# Binder substitutions against a DUF1905 domain-containing protein

The target is a DUF1905 domain-containing protein.

Target sequence: MADDETTFETTIGVEVKGDVWSCVEIPDSVAFLGTGRSVKVDAVVDDVRLENVGAVVTGTGGHMVSLSAKVRKTLGKEIGDPVRVTVTKR

Starting minibinder: NKKEFREFIDVFFDFFTEAGQKWLRENPEEARKIYDRLAKKYRAKGLSDDDVVVNTFAQMRKEVKRIVKNQ

Structure prediction before any mutation:
């Protein structure tokens, strides 16, 4: 059971307290991460690597990862655009 | 408290801008005061622990962004 990675397709954008943040939400994240608390993970978004980044609670029972302005510039993508994401537990 | 703030910042740091991150590193006591004020405010509203964290973070992110924009 090598459940240390999850790969999914999603759209950039997570609604948090009435605003849409430039983040991606991890599907079934509590089951995948084994915790409801915010933790550190590694991620690959399309072909951009994010090392030791926060997987933080959304307030609706899940976790999200931030796509910084630098990451979004490298991707050439914004909120509303699709990405393929791989998250690896640390 | 100091432990609570350190745990919060350790995980949420990446959600601030680069300028915000620089400000947080240079102004840890001021950042803690902002965190403490916001966390206390949201707890007083009777929010769940998760809602306190998300509201505190969301508002702190805005406040730090505003601080660095004005400097």

Every structure and outcome here reflects a computed view of the interface, and none is a laboratory measurement.

## Helix 1 against target K40 and V56

Problem: Binder F12 rests against target V56. State whether F to M at position 12 is predicted to be favourable or unfavourable for binding.

Solution: Favourable. This mutant becomes the template, the best design so far, on which the next is built. M12 keeps the V56 contact, while binder F57 gains one with target V56 and binder R61 with target W21. A flexible side chain may let both binder helices settle more closely.

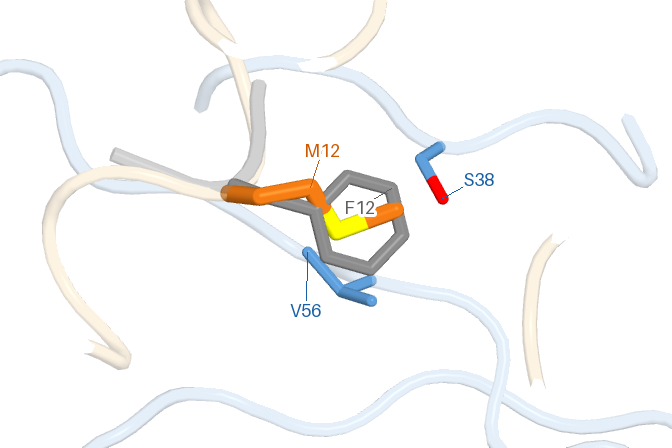
F to M at position 12 beside target S38 and V56, with the old side chain gray, the new one orange and target residues blue. In every panel, a dashed line is a polar contact in that particular model; the discussion ignores those that don't recur across predictions.

Problem: Binder D10 hydrogen-bonds through its backbone to target K40. What is the expected affinity change for D to Q at position 10?

Solution: A decrease, so the template stands. The backbone bond survives, but binder N55 loses contact with target K17, and binder K62 loses its salt bridge to target D19. The local contacts do not explain these distant losses.

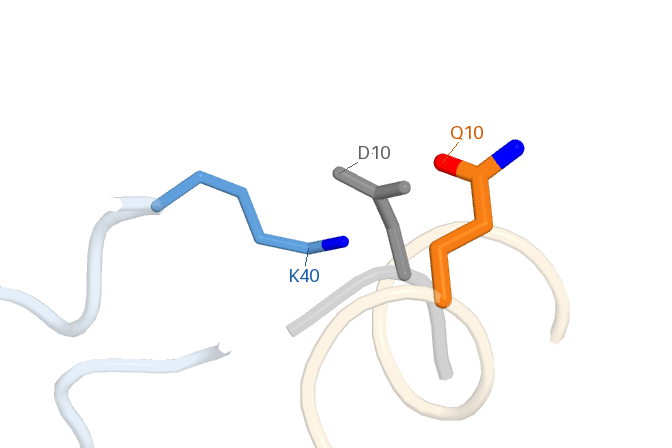
D to Q at position 10, with target K40.

Problem: Binder F15 sits among target W21, C23, G54, V56, M64, V65 and S66. Might F to Y at position 15 be expected to weaken binding?

Solution: Yes, much poorer binding is expected, and the template keeps F15. The mutant cannot be placed reliably on the target. This largely nonpolar pocket probably lacks room or a hydrogen-bond partner for the added hydroxyl.

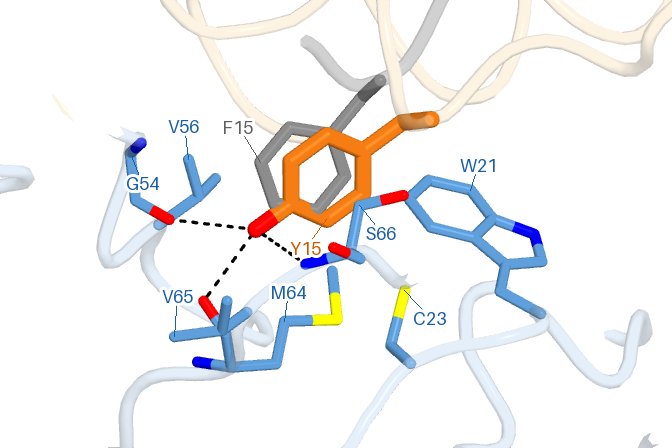
F to Y at position 15, with target residues including W21, C23, V56 and M64.

Problem: Binder V11 lies against target S38, V39 and K40. State whether V to Q at position 11 is predicted to help or harm binding.

Solution: It is predicted to do great harm, so V11 stays. Q11 touches S38 and hydrogen-bonds to its backbone, but leaves V39 and K40. The polar bond seems a poor exchange for valine's compact packing.

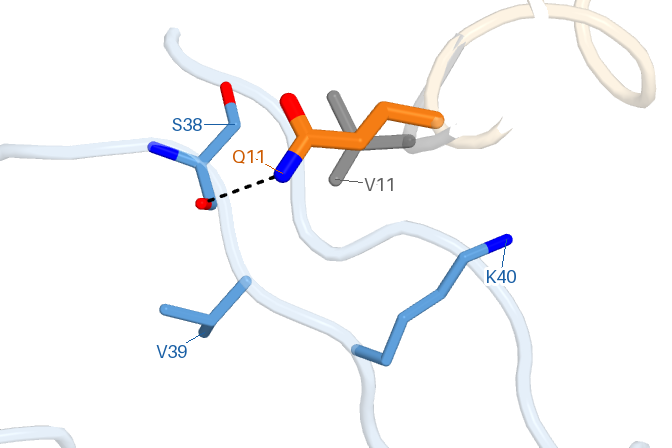
V to Q at position 11, with target S38, V39 and K40.

Problem: Binder D10 meets target K40 through a backbone hydrogen bond. What affinity change is expected for D to W at position 10?

Solution: None to speak of, and the template is unchanged. W10 keeps the bond and leans on K40. Binder D14 gains a salt bridge to that lysine, while binder A58 parts from target K17. Since tryptophan is tolerated, lost charge alone seems not to explain the glutamine result.

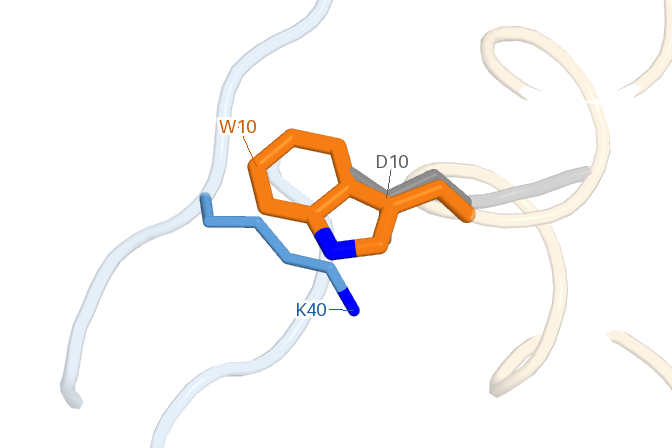
D to W at position 10, with target K40.

## Around target K17 and K40

Problem: Binder N55, on helix 4, touches target K17. Might the mutant with N to D at position 55 be expected to bind more poorly?

Solution: Yes, poorer binding is expected, so N55 is retained. D55 does form a salt bridge with K17, but the pairing may not repay the cost of stripping water from the charges.

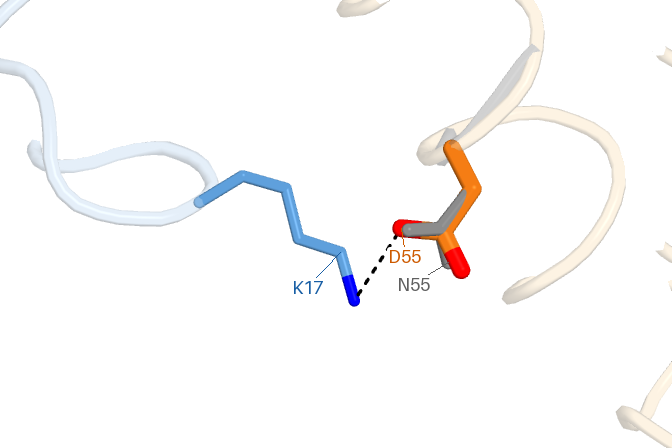
N to D at position 55, with target K17.

Problem: Binder F13 has no lasting contact with the target. State whether F to I at position 13 is favourable or unfavourable for predicted binding.

Solution: Favourable, and I13 joins the template. It only grazes target K40, and binder V54 loses contact with target V57. These contacts do not explain the gain, which may arise within the binder itself.

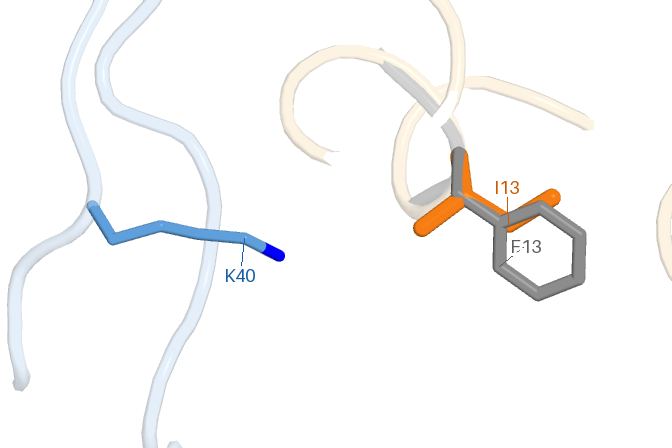
F to I at position 13, with target K40.

Problem: Binder D14 forms a salt bridge with target K40 and touches target V53. It also hydrogen-bonds to the backbone of target G54 and, through its own backbone, to target S66. What is the expected affinity change for D to A at position 14?

Solution: A large decrease, so D14 stays. The prediction finds no dependable bound arrangement. Alanine's side chain can make neither salt bridges nor hydrogen bonds, which suggests that the carboxylate helps anchor helix 1.

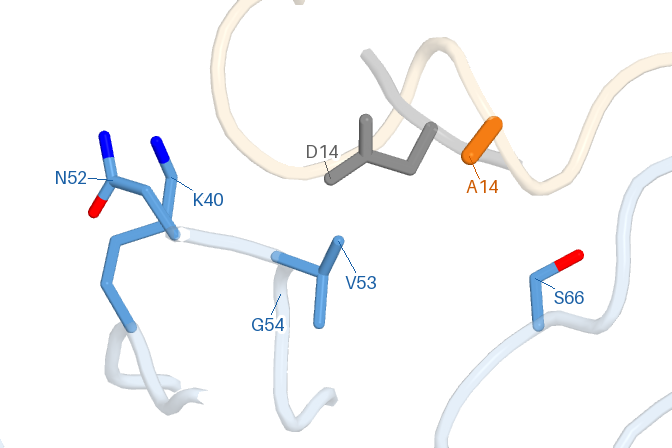
D to A at position 14, with target K40, N52, V53, G54 and S66.

Problem: Binder A58 lies against target W21. Might A to L at position 58 be expected to weaken binding?

Solution: Yes, far weaker binding is predicted, and the template keeps A58. The mutant's position on the target becomes uncertain. Helix 4 probably passes too close to W21 here to admit leucine.

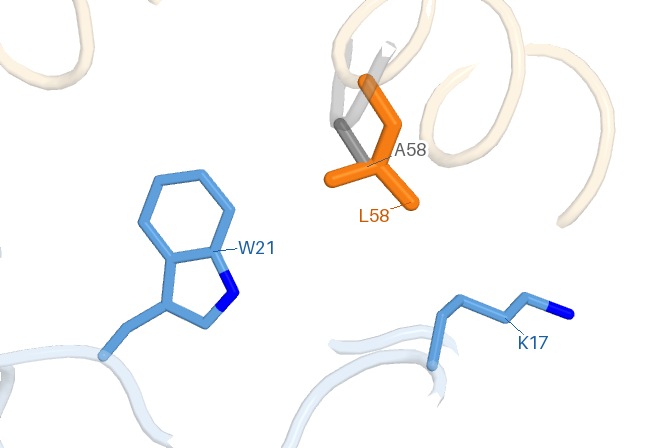
A to L at position 58, with target K17 and W21.

Problem: In the template carrying I13, the backbone of binder D10 still bonds to target K40. State whether D to Q at position 10 is predicted to be favourable or unfavourable in this setting.

Solution: Unfavourable again, so D10 remains. The backbone bond persists and binder V54 regains target V57, leaving no evident cause among the contacts.

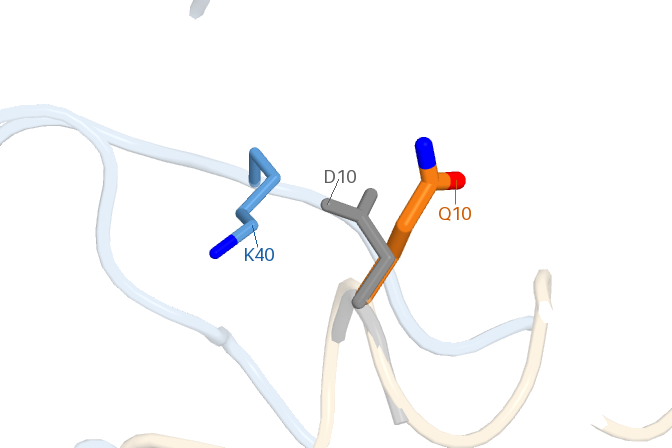
D to Q at position 10, with target K40.

## The surface at target W21 and V56

Problem: Binder M12 contacts target V56. What is the expected affinity change for M to Q at position 12?

Solution: Essentially none, and the template keeps M12. Q12 also reaches V56. Both side chains are long and flexible, so shape may matter more here than polarity.

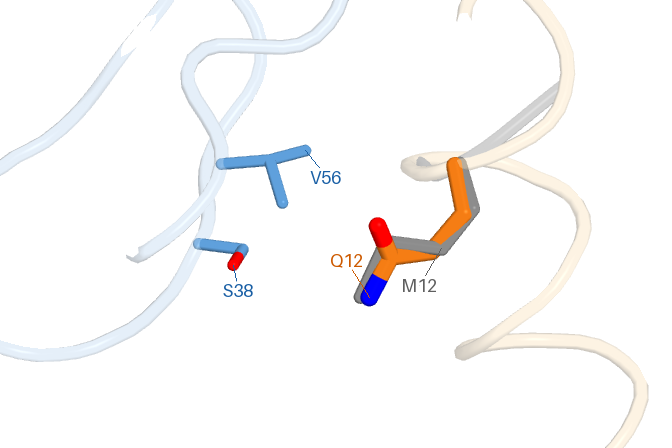
M to Q at position 12, with target S38 and V56.

Problem: Binder F57 presses against target W21 and V56. Might the mutant with F to D at position 57 be expected to bind more poorly?

Solution: No, it is predicted to bind far better and becomes the template. D57 merely brushes V56. Binder D10 gains packing against target K40 and binder V11 against target V56, although binder D14 loses its bond to target G54. Removing the bulky ring may let helix 1 seat better, so the benefit need not come from the charge.

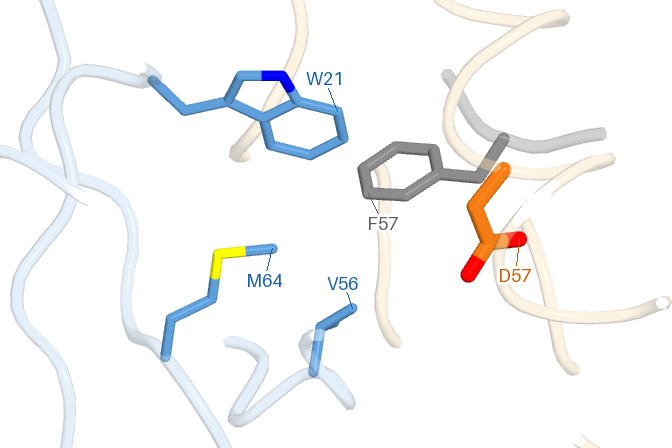
F to D at position 57, with target W21, V56 and M64.

Problem: Binder M12 now reaches both target W21 and V56. State whether M to T at position 12 is favourable or unfavourable for predicted binding.

Solution: Unfavourable, and the template stands. T12 keeps V56 but loses W21, probably because it is shorter than methionine or glutamine. Binder D14 regains its links to target K40 and G54 but loses its bond to target S66. Binder D50 gains target V57, while binder F15 and V54 lose target V65 and G59, respectively.

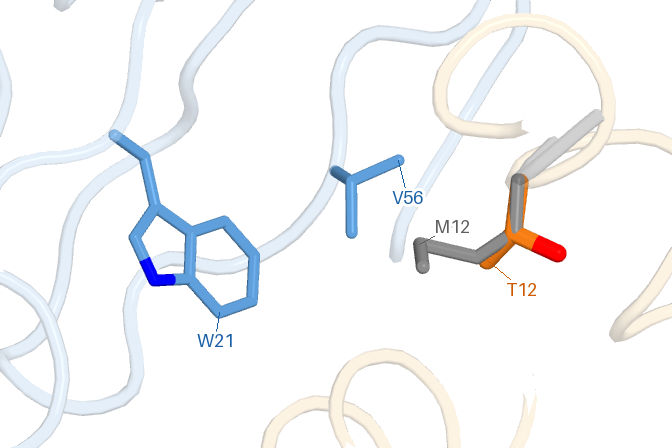
M to T at position 12, with target W21 and V56.

Problem: Binder M12 touches target W21 and V56, binder D51 has no persistent target contact, and binder D57 skims target V56. What affinity change is expected on combining M to T at position 12, D to K at position 51 and D to L at position 57?

Solution: An increase, and all three substitutions enter the template. T12 touches V56 and L57 rests on W21, while K51 contacts target G59 and hydrogen-bonds to its backbone. Binder D50 gains target V57 and G59, and binder D14 recovers its bond to target G54. Binder D10, V11 and V54 lose packing against target K40, V56 and K17, respectively. Since T12 alone is unfavourable, the helix 4 substitutions probably compensate, but neither can be credited separately.

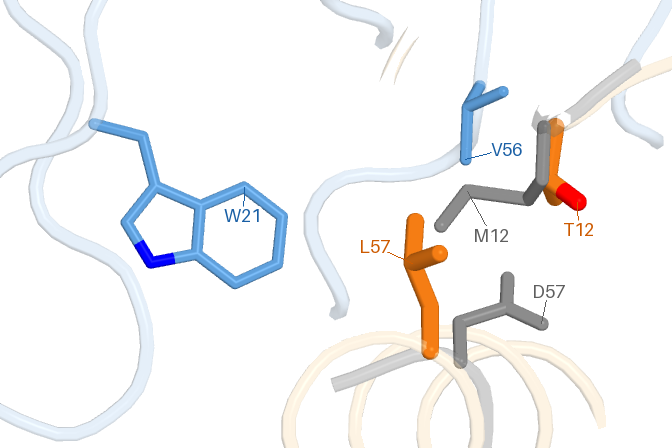
M to T at position 12 and D to L at position 57, with target W21 and V56.

## The rim of the interface

Problem: Binder E7 forms a salt bridge with target R37. Might E to Q at position 7 be expected to weaken binding?

Solution: No, similar binding is expected, and E7 stays. Q7 makes no consistent target contact, so the bridge probably contributes little, perhaps because water competes for both charges.

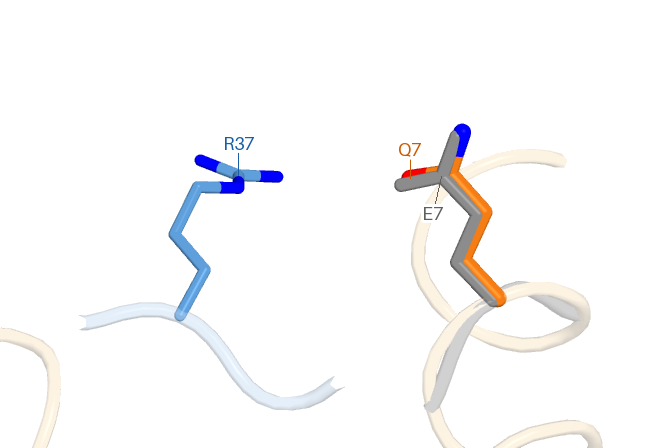
E to Q at position 7, with target R37.

Problem: Binder N55 now both touches and hydrogen-bonds to target K17. State whether N to S at position 55 is predicted to be favourable or unfavourable.

Solution: Neither; it looks neutral, and the template keeps N55. Serine preserves both interactions. Taken with the aspartate mutant, this suggests that a small, uncharged polar group suits the site.

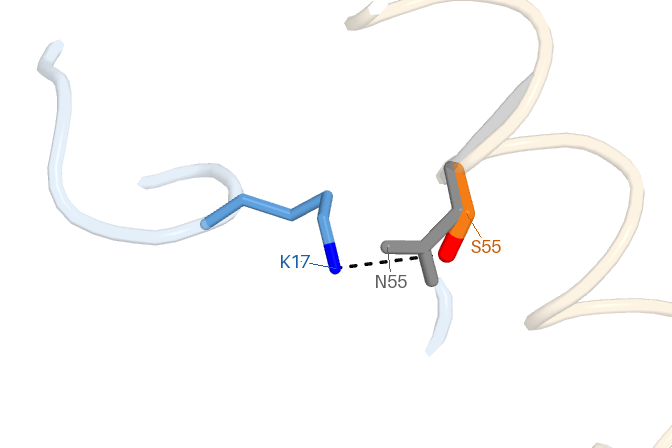
N to S at position 55, with target K17.

Problem: Binder R61 lies against target W21. What is the expected affinity change for R to L at position 61?

Solution: None of note, so R61 remains. L61 still meets W21, while binder A58 gains target K17 and binder F15 loses target V65. Arginine probably contributes through its hydrocarbon stem, which leucine can mimic.

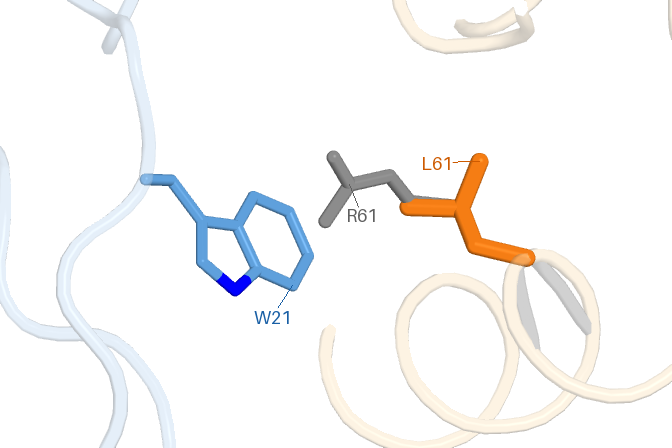
R to L at position 61, with target W21.

## The interface as a whole

The best design is the template with T12, I13, K51 and L57. It has a confidently modelled interface and is predicted to bind far better than the starting minibinder.

Final sequence: NKKEFREFIDVTIDFFTEAGQKWLRENPEEARKIYDRLAKKYRAKGLSDDKVVVNTLAQMRKEVKRIVKNQ

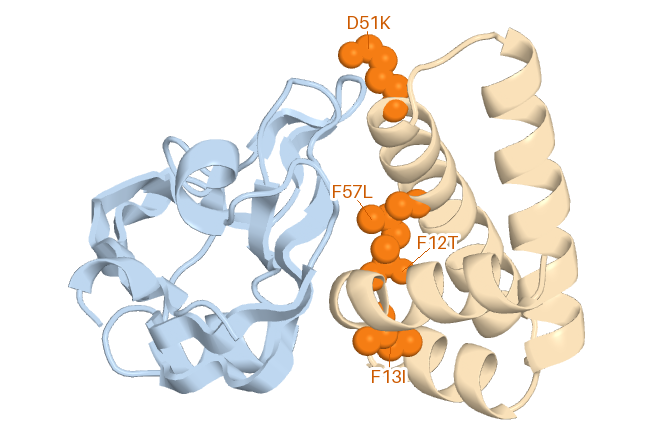
The final complex, with the target pale blue, the binder pale orange and side chains that differ from the start as orange spheres.

On binder helix 1, the predictions favour phenylalanine at 15 in the pocket around target C23, V56 and M64, aspartate at 14 beside target G54, and compact, nonpolar valine at 11. Position 13 does better with isoleucine than phenylalanine. Position 12 prefers a long, flexible side chain when changed alone, though threonine serves alongside K51 and L57.

On helix 4, they favour a small alanine at 58 against target W21, something less bulky than phenylalanine at 57, and an uncharged polar residue at 55. Lysine at 51 reaches the target's G59 loop, but is supported only in combination. The charges at binder positions 7 and 61 appear dispensable.

The predictions weigh against glutamine at binder position 10 and aspartate at 55, and most heavily against glutamine at 11, alanine at 14, tyrosine at 15 and leucine at 58.